User: The target is a DUF7674 domain-containing protein, possibly just one domain of it. Where would a minibinder sit?

Target sequence: MSASTVAAIGGLVDAHRELTPVLAEHLQDNDGELLPHLVMADIVRWLVDHRETDPEVCQSILEWLEREYTRGPEDVRGLITVSGVELIPDPGQPGSELRDLLGPELKRVDPWLV

Starting minibinder, 85 residues: SIEEAKKALRKGFKKIREEFGSGEHLEGMKSFVFELFLAGLYILSPELAEEKEEEARKVVDEKSEEPIKEGDVEGIIKELEKLAQ

Expert: The site is a mostly helical surface within target residues 1 to 34. It mixes small residues (A3, A7, G10), larger hydrophobic ones (V13, L23, L27) and charges (D14, R17, D31, E33). All structures and outcomes here are computed, not measured, and reflect how a model rates each variant's interface. Each candidate is compared with the template, meaning the best design so far.

User: True or false: with I16L, the binder binds less well than the starting design.

Expert: False; predicted binding is about the same, so the start remains the template. This replacement reshapes a hydrophobic side chain in binder helix 1. Neither design is placed reliably on the target, so there are no contacts to compare.

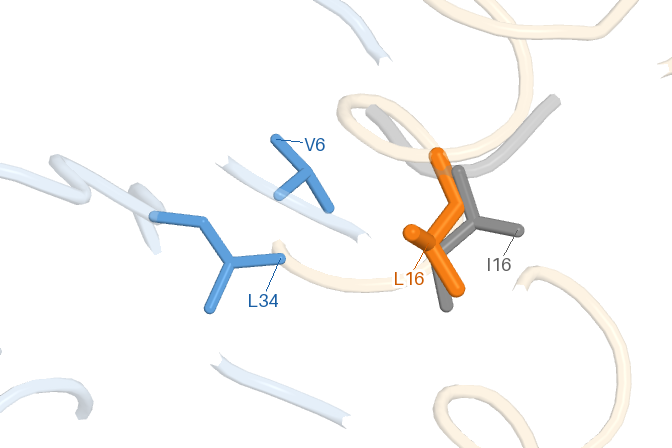
Binder replacement I16L is shown with the old side chain gray, the new one orange, and target V6 and L34 blue. Only one of the repeated predictions is pictured each time, with dashes for its possible hydrogen bonds; the text goes by what most predictions agree on, which may be fewer bonds.

User: If we introduce K11Y, F34D and E53D, should we expect improvement?

Expert: No, expect a decline. Helix 1 loses a positive charge, helix 2 trades a ring for an acid, and an acid in helix 3 shortens. With placement still uncertain, the cause is unclear.

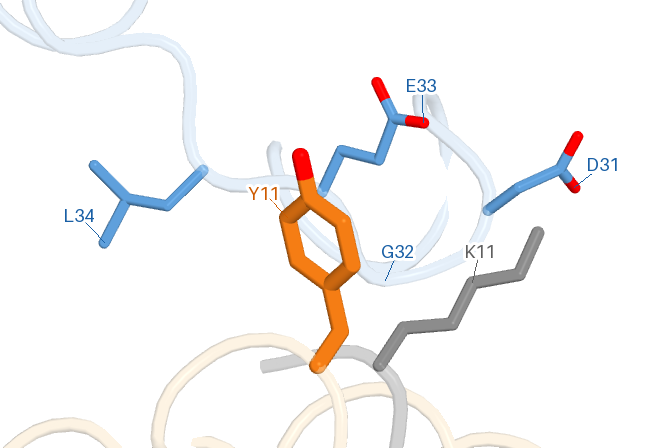
Binder K11Y is shown with target D31, G32, E33 and L34.

User: Do K7E and R57P strengthen the binder's hold?

Expert: No, predicted binding weakens. A charge reverses in helix 1, and proline may disrupt helix 3, but there is no dependable complex to check either explanation against.

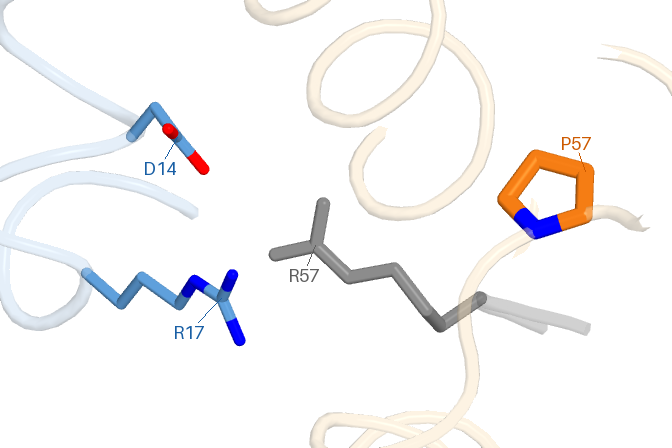
Binder R57P is shown with target D14 and R17.

User: Do F32H, E35L and E53D leave binding intact?

Expert: No, they are predicted to impair it. Helix 2 gets a more polar ring at 32 and a bulky hydrophobic group at 35, alongside the shorter acid in helix 3. Contacts remain unresolved.

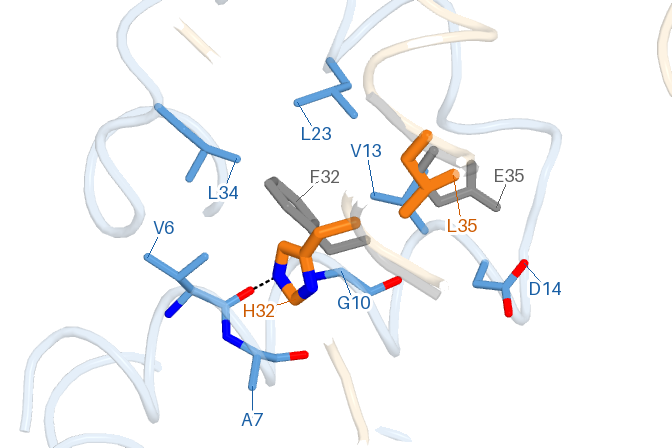
Binder E35L and F32H are shown with target residues including V6, G10, V13 and L34.

User: True or false: with Y42W and R57K, the binder falls behind the template.

Expert: False; it is expected to bind about as well, and the template stays. The replacements keep an aromatic ring in helix 2 and a positive charge in helix 3, without settling how the binder docks.

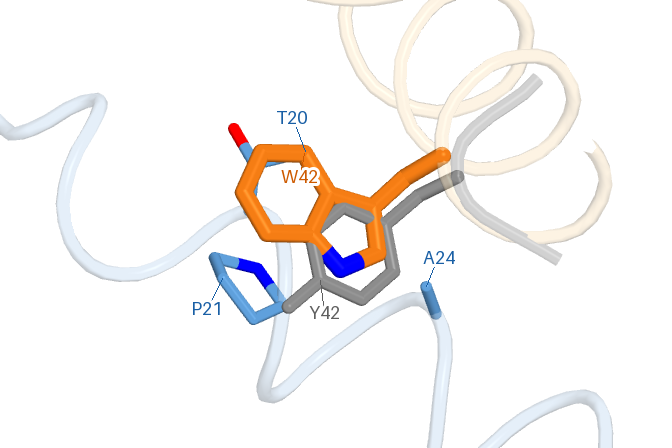
Binder Y42W is shown with target T20, P21 and A24.

User: Should we expect H25R, L38E and E53T to improve the binder?

Expert: No, expect no meaningful change. A loop and helix 2 gain charges while helix 3 loses one. The binder's position is still uncertain, and the start remains the template.

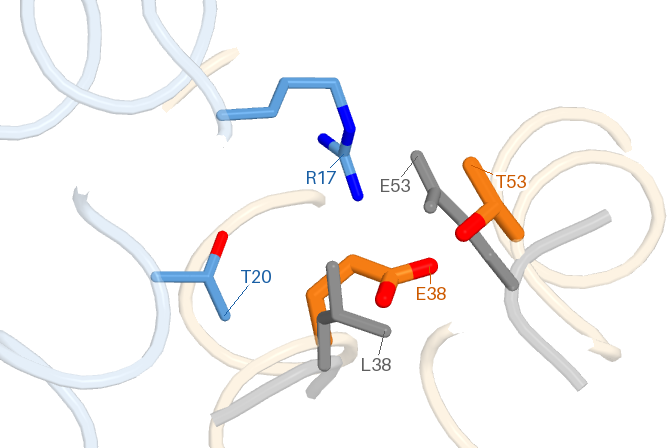
Binder L38E and E53T are shown with target R17 and T20.

User: Does E35A strengthen the hold on the target?

Expert: Yes, predicted binding improves greatly, and this candidate becomes the template. The binder now docks confidently, with A35 in helix 2 against target V13. A methyl group probably lets the helices approach closely where a long, charged glutamate cannot fit.

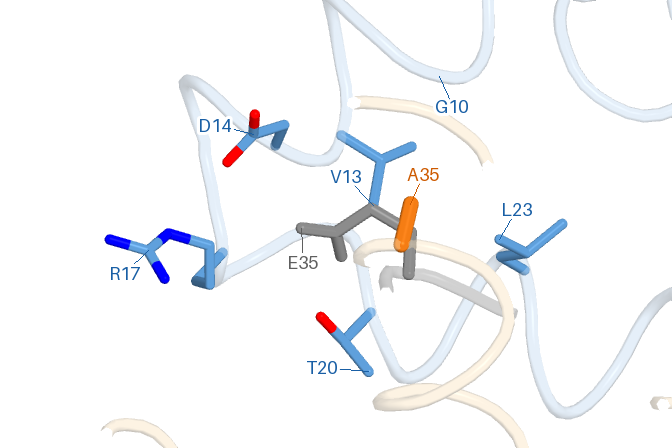
Binder E35A is shown with target residues including G10, V13, D14 and L23.

User: Do E19F, S31M and Y42F leave binding intact?

Expert: No, modelled binding drops sharply. In helix 1, binder F19 adds contact with target M1 and V6 but loses glutamate's hydrogen bond to the A3 backbone. In helix 2, M31 touches target G11 and D14 but loses serine's hydrogen bond to D14, while F42 keeps tyrosine's partners. Binder K11 also loses its salt bridge to target E33. The lost polar bonds may outweigh the added packing, though no single replacement can be blamed.

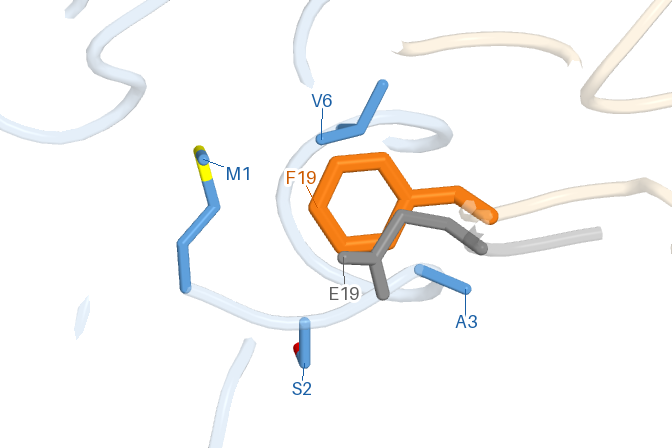
Binder E19F is shown with target M1, S2, A3 and V6.

User: True or false: with I16L and F20I, the binder no longer matches the template's hold.

Expert: False; it is predicted to bind better, and both replacements enter the template. In helix 1, L16 grazes target A3 and V6, whereas I16 has no consistent partner. F20 rests against target A3, V6 and A7, but I20 only brushes A3. These contacts do not readily explain the gain.

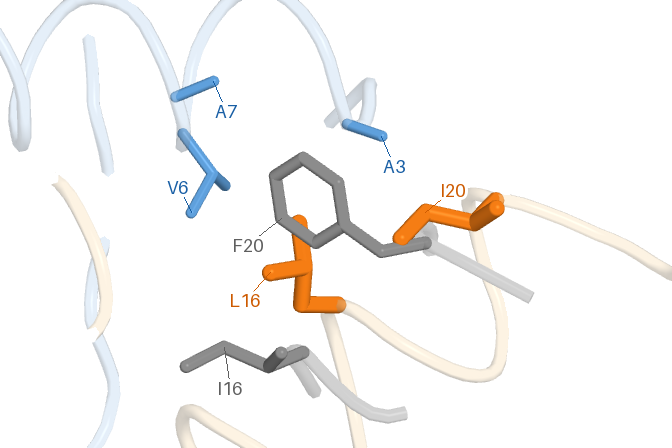
Binder F20I and I16L are shown with target A3, V6 and A7.

User: If we introduce L26T, A35I and L38T, should the binder improve?

Expert: No, expect a steep decline. Along helix 2, position 26 loses target A3, and position 38 trades packing against target T20 for a hydrogen bond to R17. I35 keeps alanine's partners, target G10 and V13, and also reaches D14 and L23. Binder F32 and I43 lose contacts, so the added bulk may wedge the helices apart, although the three effects are mixed.

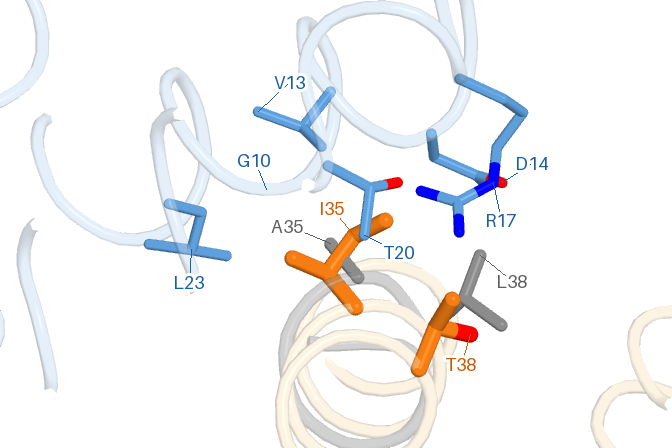
Binder A35I and L38T are shown with target residues including V13, R17, T20 and L23.

User: Does L26V strengthen binding?

Expert: No, computed binding gets weaker. Binder L26 lies against target A3, and the shorter valine apparently cannot reach it, much like threonine.

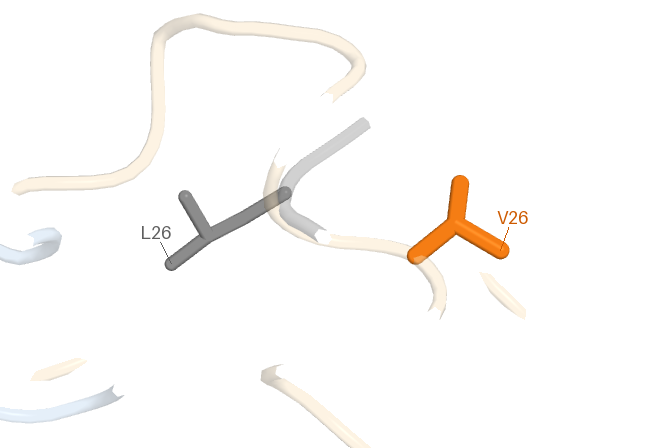
Binder L26V is shown with the old binder laid onto the new pose and no target residue close enough to draw.

User: Does E50K leave binding intact?

Expert: No, it is predicted to impair it. Neither side chain at this helix 3 position consistently touches the target. Binder F34 gains contact with target R17, but that does not explain the decline.

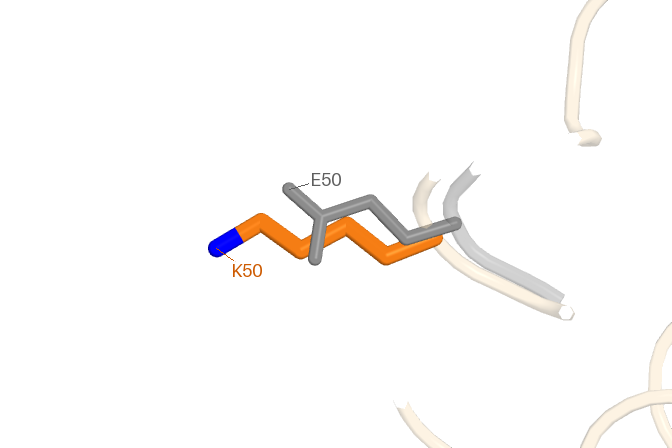
Binder E50K is shown with no target residue close enough to draw.

User: True or false: with A35V, the binder binds less well than the template.

Expert: True, and by a large predicted margin. Binder V35 keeps target V13, loses G10, and meets D14 and L23. This lone replacement suggests that even a small branched side chain crowds the spot; valine also suits helices less well than alanine.

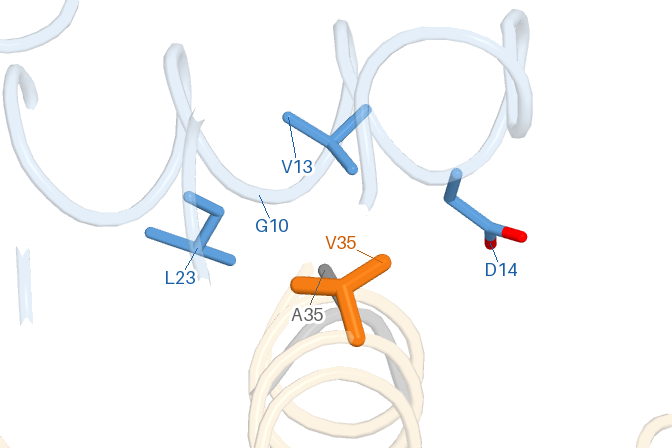
Binder A35V is shown with target G10, V13, D14 and L23.

User: Should we expect improvement from F34L?

Expert: No, expect a decline. This helix 2 position shifts from target D14 to R17, while binder L38 moves from target T20 to R17. The broad ring may cover this surface better than leucine does.

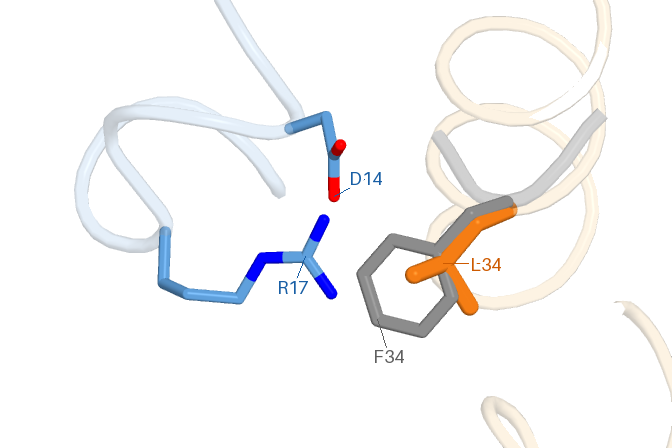
Binder F34L is shown with target D14 and R17.

User: Do E4T and F32L strengthen the binder's hold?

Expert: No, modelled binding weakens. In helix 1, E4 skims target Q28, and T4 adds only faint contact with L27 and G32. In helix 2, L32 keeps target V6 and G10 but loses L34. The ring's reach may matter, though its effect is not isolated.

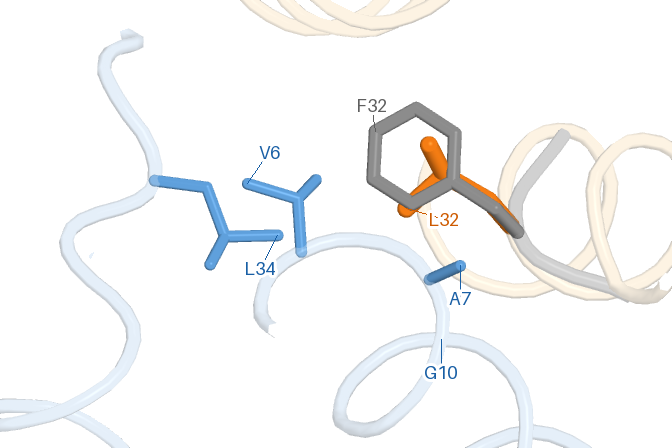
Binder F32L is shown with target V6, A7, G10 and L34.

User: Do I20F, G28A and Y42S leave binding intact?

Expert: Yes, and predicted binding improves, so all three enter the template. Restored F20 sits against target A3 and A7, where isoleucine only grazes A3. In helix 2, A28 brushes target A7, unlike glycine, and may steady the helix. S42 keeps only light contact with tyrosine's partners, target T20, P21 and A24. Binder E4 gains packing against target L27, D31 and G32, while binder K7 loses its salt bridge to D31. The gain cannot be assigned to one replacement.

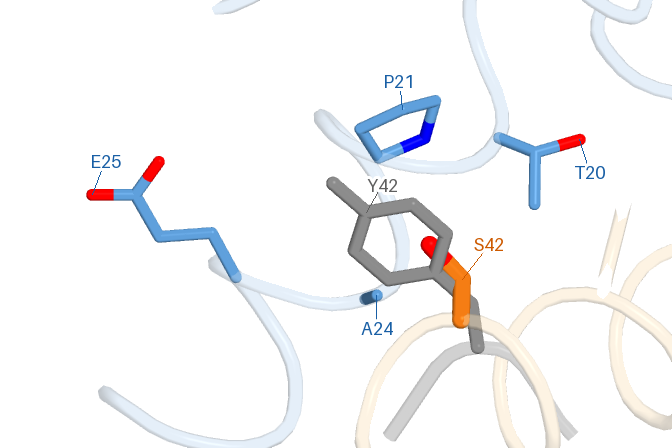
Binder Y42S is shown with target T20, P21, A24 and E25.

User: Which design ranks best overall?

Expert: That last candidate, which differs from the start by I16L, G28A, E35A and Y42S. Its modelled interface is confident, and its predicted binding is far better than the start's.

Final sequence: SIEEAKKALRKGFKKLREEFGSGEHLEAMKSFVFALFLAGLSILSPELAEEKEEEARKVVDEKSEEPIKEGDVEGIIKELEKLAQ

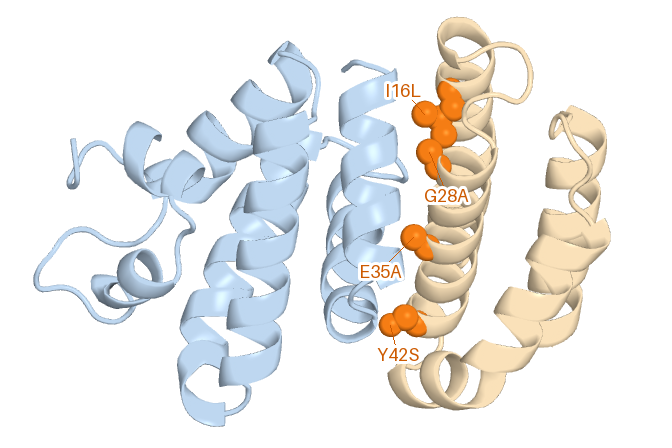
The final complex is shown with the target pale blue, the binder pale orange, and side chains that differ from the start as orange spheres.

User: What does this target want from a binder?

Expert: Above all, the predictions favor a small side chain, alanine, at binder position 35, facing target G10 and V13. Around it they favor larger hydrophobic groups: leucine at 26, phenylalanine at 34 against target D14 and R17, and probably phenylalanine at 32 against target V6 and L34. Binder L16 and F20 cover the patch around target A3 and A7, while position 42 needs no ring.

Polar pairs complete the modelled interface. Binder E19 and S31 hydrogen-bond to the target's A3 backbone and D14, respectively. Salt bridges join binder K7 and K11 to target E33, binder E53 to target R17, and binder R57 to target D14.

The predictions disfavor glutamate or branched side chains at 35, shorter ones at 26, leucine at 34 and lysine at 50. Less certainly, they also disfavor trading the hydrogen bonds at 19 and 31 for hydrophobic bulk.